Substitutions in a nanobody designed against a phage tail fiber protein

The starting design was a 114-residue nanobody modelled against a tail fiber protein from Cleopatravirinae, where it sat across both helices and strands.

Target sequence: MISIDQVPVELSKAKGKLDNAKSDLSAFDLNAPVDKVKVFIDCIDGWVLVEHAVLRALLVDEVNKAQAAFDELDELNTLLNNTLNDALKGK

Starting nanobody: QVQLVESGGGLVQAEGSLRLSCLVSGDNFFFYVKGWYRQAPGKQREFVARIILLGKTNYADSVRGRFTISKDNSKKTLYLQMGSLQPEDTAVYYCRLEYDGDYWGQGTQVTVSS

Numbering is sequential along each chain. Structures and outcomes alike came from computation, with nothing measured by experiment.

On the helical side, the binder's Phe30 lay against target Asp24, Ala27, Phe28 and Leu59, and its Phe31 against Asn31 and Ala32. Binder Leu53 and Leu54 reached the target's Leu55, Leu58 and Leu59, while framework Lys71 and Asn73 engaged its Asp24. On the strand side, binder Val33, Arg50, Ile52, Glu98 and Tyr99 spread over target Lys38, Phe40, Asp42 and Trp47. Each variant was compared with the template, meaning the best design up to that point.

The Asp27Tyr + Leu54Arg variant was predicted to associate with the target less readily than the template. Binder Asp27 in CDR1 had made no steady contact, whereas Leu54 in CDR2 had rested on target Leu58 and Leu59. A charged arginine plausibly suited those leucines poorly, but the variant's placement was too uncertain to read new contacts from.

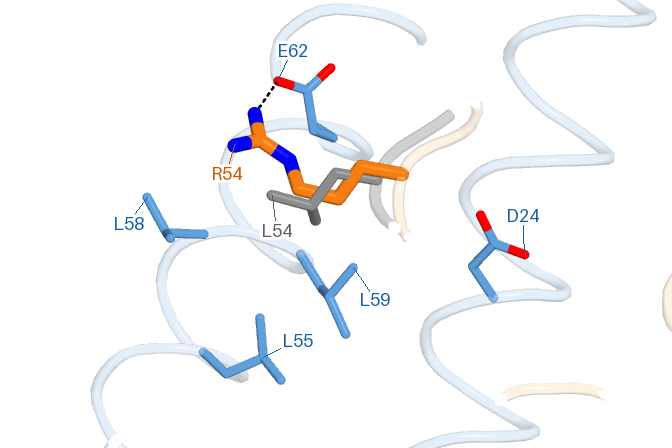
Leu54Arg near target Leu55, Leu58, Leu59 and Glu62, with the old side chain gray, the new one orange and target residues blue. These views use one predicted model apiece and draw its polar contacts as dashes; the discussion ignores those that don't recur across predictions.

With the template as the baseline, Glu98Lys left predicted affinity about level. The CDR3 glutamate had leaned on target Trp47, and the lysine only grazed it. Since reversing the charge mattered so little, this position probably supplied no important electrostatic interaction.

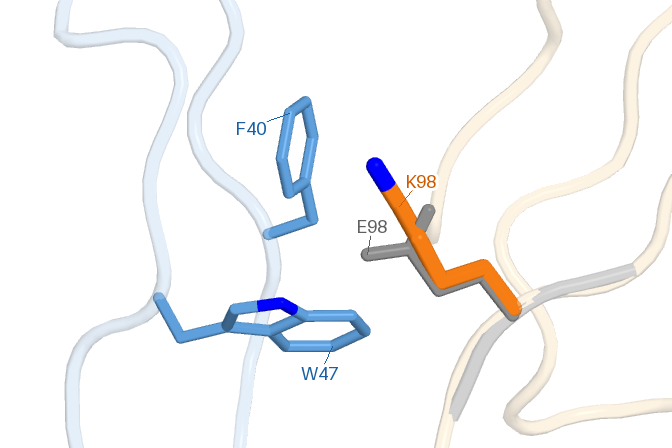
Glu98Lys beside target Phe40 and Trp47.

All told, the Arg50Met + Ile52Asn variant was expected to bind much like the template. In CDR2, methionine kept the arginine's contact with target Phe40 but replaced its salt bridge to Asp42 with simple packing. Asn52 exchanged isoleucine's packing on Phe40 for a hydrogen bond to that residue's backbone. Binder Phe30 and Leu54 also lost helix contacts, so gains and losses may have cancelled.

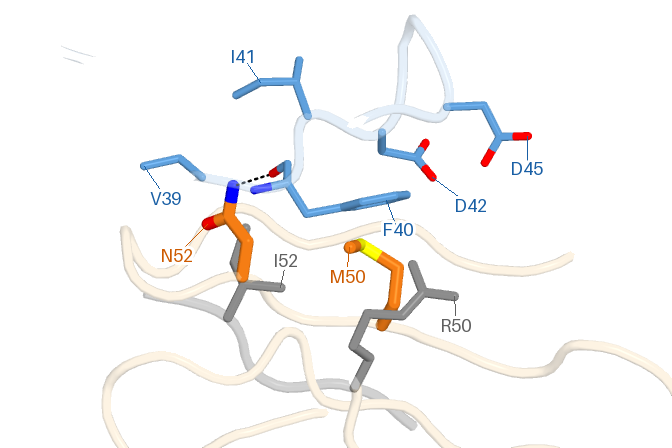
Arg50Met + Ile52Asn with target Val39, Phe40, Ile41, Asp42 and Asp45.

Bearing Phe31Gln + Arg50Lys, the binder was predicted to bind more strongly, and it became the template. In CDR1, Gln31 only brushed target Asn31, Ala32 and their neighbours, where phenylalanine had packed. Lys50 kept the salt bridge to target Asp42 but left Phe40. Elsewhere, binder Lys71 gained a hydrogen bond to target Asn20, and binder Phe30 lost touch with Leu59. These contacts did not clearly explain the gain, and neither substitution could be credited alone.

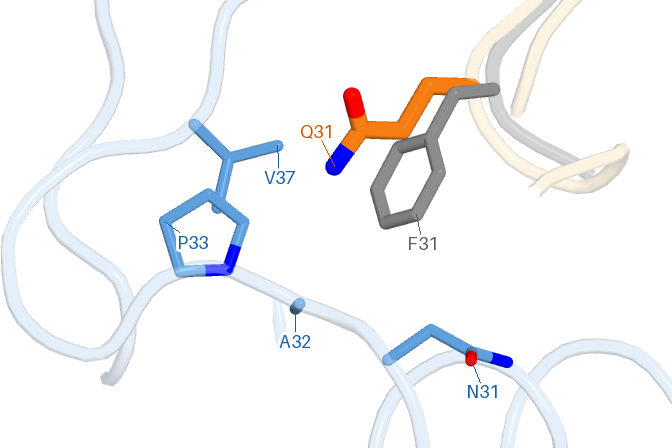
Phe31Gln among target Asn31, Ala32, Pro33 and Val37.

Ile52Tyr + Asn58Tyr greatly weakened predicted binding. Binder Ile52 had been lying against target Phe40 and Asp42, with Asn58 at the fringe of Asp42. The variant had no reliable modelled placement. Two large rings may have crowded this part of CDR2 against the target strand.

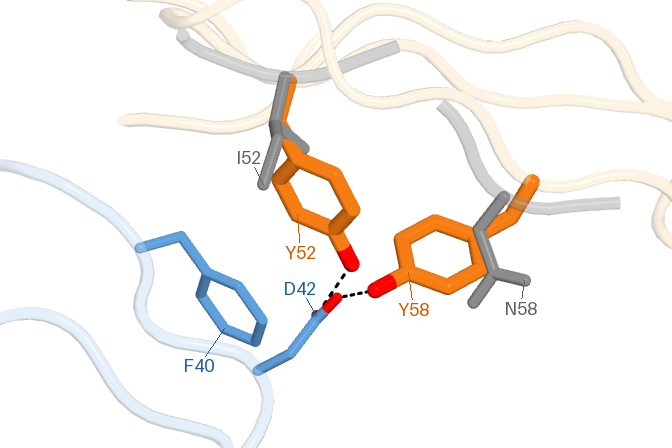
Ile52Tyr + Asn58Tyr near target Phe40 and Asp42.

The Lys56Arg variant associated about as readily as the template in the prediction. The CDR2 lysine had hardly reached target Asp42, and arginine found no lasting partner, as might be expected for a conservative swap at the interface's edge.

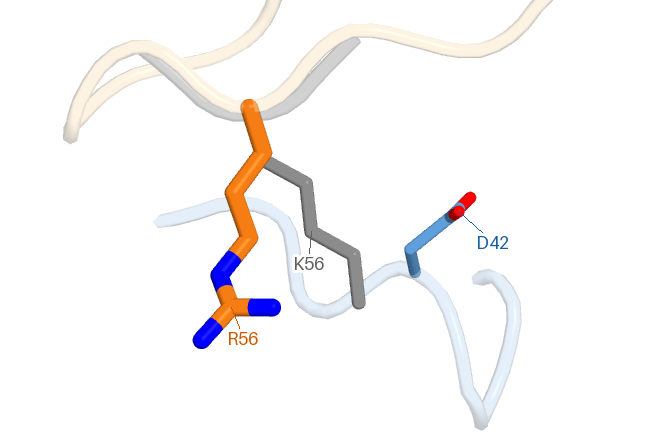
Lys56Arg near target Asp42.

Relative to the template, Asn58Val kept computed affinity near baseline. Both side chains merely skimmed target Asp42, so losing the polar amide apparently cost little. The hydrogen bond from binder Lys71 to target Asn20 also disappeared without evident penalty.

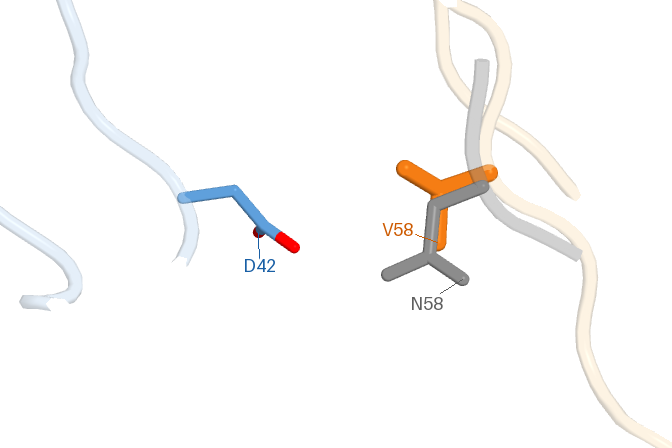
Asn58Val beside target Asp42.

Overall, the Glu98Met variant was predicted to bind no differently. Glutamate made only glancing contact with target Trp47 in this template, while methionine settled against both Phe40 and Trp47. A flexible nonpolar chain is a reasonable partner for aromatic rings, but the added contact brought no clear benefit.

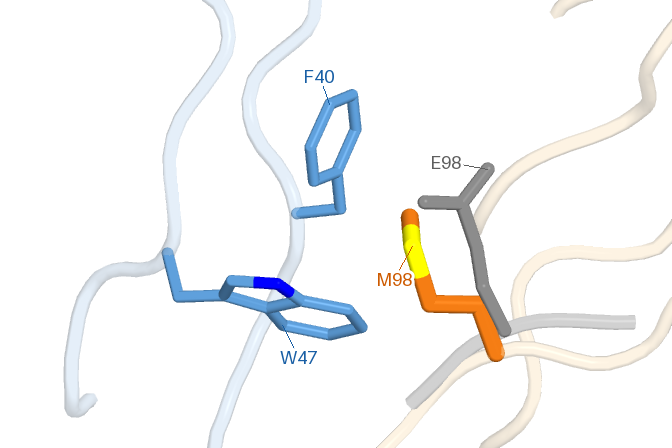
Glu98Met with target Phe40 and Trp47.

With Gln31Val + Asn58Leu, the binder's expected binding strength was essentially unchanged. Valine reduced the glutamine's scattered light contacts to a faint one with target Pro33, and the new leucine packed against target Asp42. Binder Lys50 lost its salt bridge and Lys71 its bond to target Asn20, suggesting that neither was indispensable.

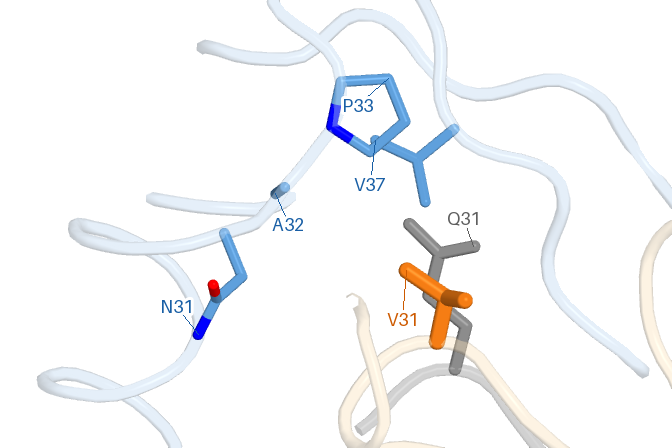
Gln31Val near target Asn31, Ala32, Pro33 and Val37.

Lys50Val + Leu54Ile weakened predicted binding. Valine gave up the salt bridge to target Asp42 and made no steady contact in return. Binder Leu54 had covered target Leu58, Leu59 and Glu62, but isoleucine reached only Leu59, and the Lys71 bond to target Asn20 went too. Because the salt bridge had been lost harmlessly before, reduced helix packing was a plausible cause, though it was not isolated.

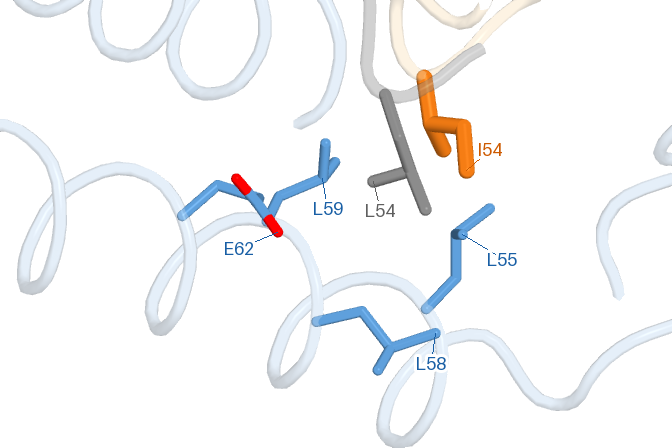
Leu54Ile against target Leu55, Leu58, Leu59 and Glu62.

The Val33Ala + Tyr99Asp variant was modelled as associating far less readily than the template. In CDR1, alanine kept valine's contact with target Trp47 but no longer reached Phe40. In CDR3, Tyr99 had packed on target Lys38 and Trp47 and formed hydrogen bonds with Lys38 involving the backbone. Aspartate offered only a salt bridge to Lys38, which apparently could not make up for the lost packing and hydrogen bonds.

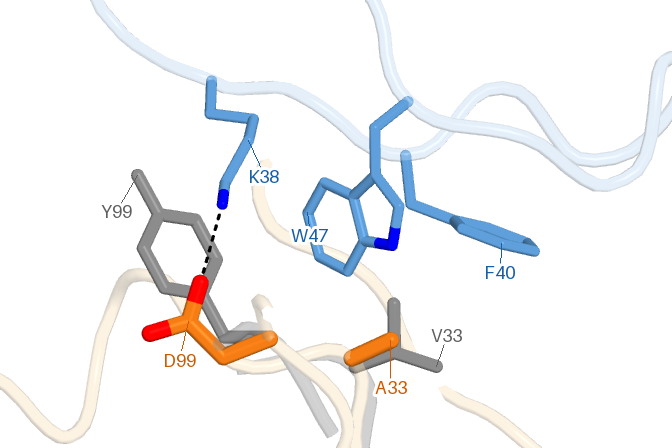
Val33Ala + Tyr99Asp with target Lys38, Phe40 and Trp47.

Against the template, Phe30Leu + Glu98Leu raised predicted affinity, and both were carried forward. Leu30 kept phenylalanine's contacts with target Ala27 and Phe28 and added Asp24, while Leu98 packed on target Trp47, which glutamate had only grazed. Binder Leu53 also traded target Val39 for Leu59, and Lys71 lost its bond to Asn20. Better nonpolar fit at either site could have been responsible, although methionine at 98 had gained packing without helping.

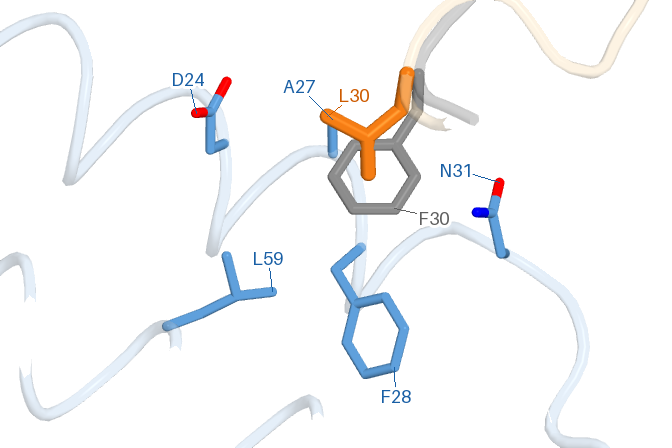
Phe30Leu near target Asp24, Ala27, Phe28, Asn31 and Leu59.

On balance, the Gln31Phe variant was predicted to bind more strongly, and it became the template. Glutamine had lightly touched target Val37, Trp47 and Leu55, whereas the restored phenylalanine packed against Phe28, Asn31, Ala32 and Val37. The ring probably filled this largely nonpolar site better, even though binder Ile52 lost contact with target Phe40. This hinted that the earlier gain from Phe31Gln + Arg50Lys owed more to the lysine, though the backgrounds differed.

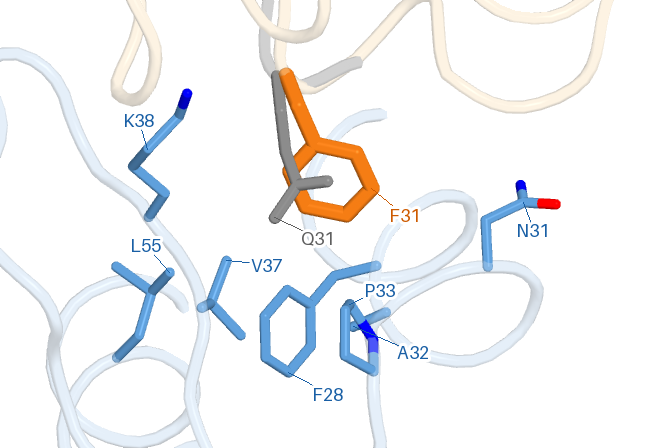
Gln31Phe among target Phe28, Asn31, Ala32, Pro33, Val37, Lys38 and Leu55.

Carrying Leu30Ile, the binder was expected to bind less strongly. Isoleucine retained target Ala27 and Phe28 but lost Asp24, and binder Asn73 no longer packed on Ala27. The two side chains are isomers, so shape was the likely issue, with isoleucine branching closer to the backbone.

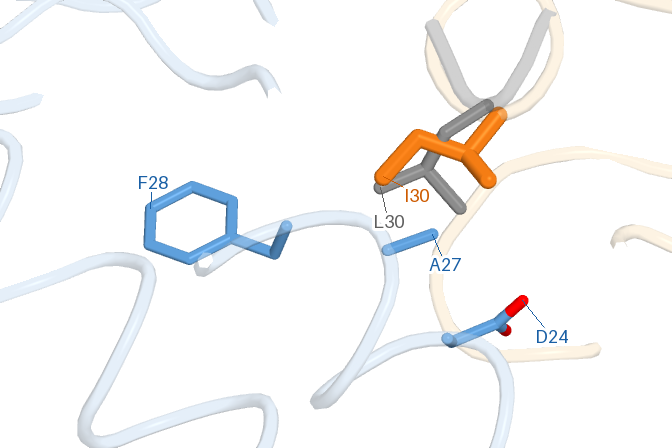
Leu30Ile against target Asp24, Ala27 and Phe28.

Phe31Met + Leu54Tyr sharply weakened predicted binding. Of phenylalanine's target partners, methionine kept only Val37. Tyr54 spread over target Val39, Leu55, Leu58 and Glu62 but gave up leucine's contact with Leu59. Binder Ile52 regained target Phe40, and Tyr99 added a hydrogen bond to the Lys38 backbone. The new contacts apparently did not offset an underfilled site at 31, an awkward ring at 54, or both.

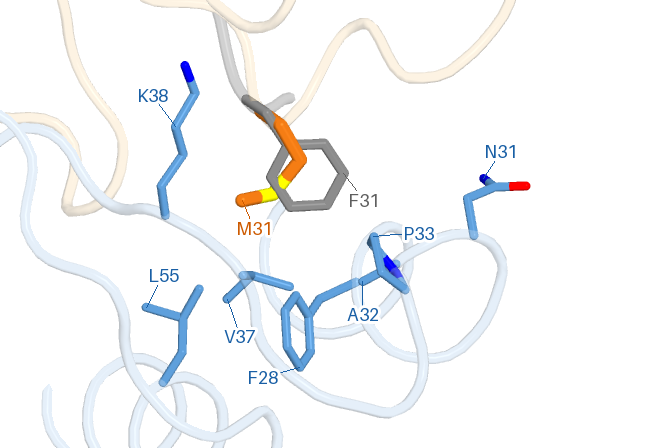
Phe31Met among target Phe28, Asn31, Ala32, Pro33, Val37, Lys38 and Leu55.

The Leu30Ile + Phe31Asn variant was predicted to associate less readily than the template. This time isoleucine held target Asp24 and Ala27 but missed Phe28, again covering less than leucine. The small, polar asparagine only brushed target Phe28, Asn31 and Val37, and binder Tyr99 gained a hydrogen bond to the Lys38 backbone. Leu30Ile had been unfavorable alone, so the asparagine's share was uncertain.

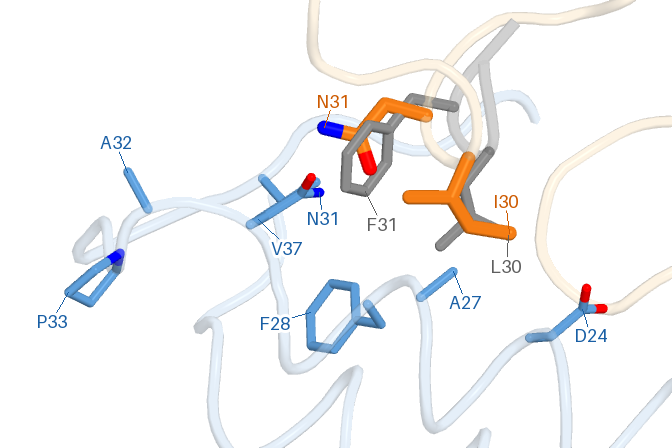
Leu30Ile + Phe31Asn with target Asp24, Ala27, Phe28, Asn31, Ala32, Pro33 and Val37.

The best design overall carried Phe30Leu + Arg50Lys + Glu98Leu, with Phe31 restored. It was predicted to bind far better than the start, with moderate confidence in the modelled interface.

Final nanobody: QVQLVESGGGLVQAEGSLRLSCLVSGDNFLFYVKGWYRQAPGKQREFVAKIILLGKTNYADSVRGRFTISKDNSKKTLYLQMGSLQPEDTAVYYCRLLYDGDYWGQGTQVTVSS

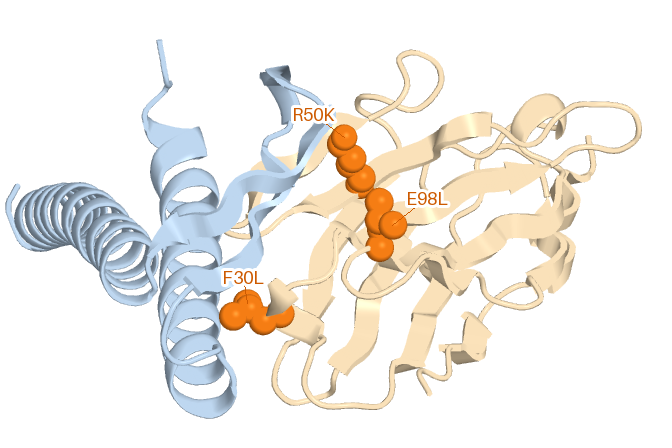
The whole final complex, with the target pale blue, the binder pale orange and side chains that differ from the start as orange spheres.

For this target, the predictions favored well-fitted nonpolar side chains. The clearest preferences, each tested singly, were in CDR1: leucine over isoleucine at 30, against target Asp24, Ala27 and Phe28, and phenylalanine over glutamine at 31, between target Phe28 and Val37. Paired substitutions supported keeping binder Leu54 on the target's Leu58 and Leu59, and binder Val33 and Tyr99 on the patch formed by Lys38, Phe40 and Trp47.

The best design also had Lys50 facing target Asp42 and Leu98 on Trp47, though both positions tolerated other residues, as did the peripheral 56 and 58. Binder Leu53 packed on target Leu55, and Lys71 and Asn73 made polar contacts around target Ser23 and Asp24, but these were never varied. The predictions argued against tyrosines at both 52 and 58, against shrinking 33 while making 99 acidic, and against replacing Leu54, since every variant that did so fared worse.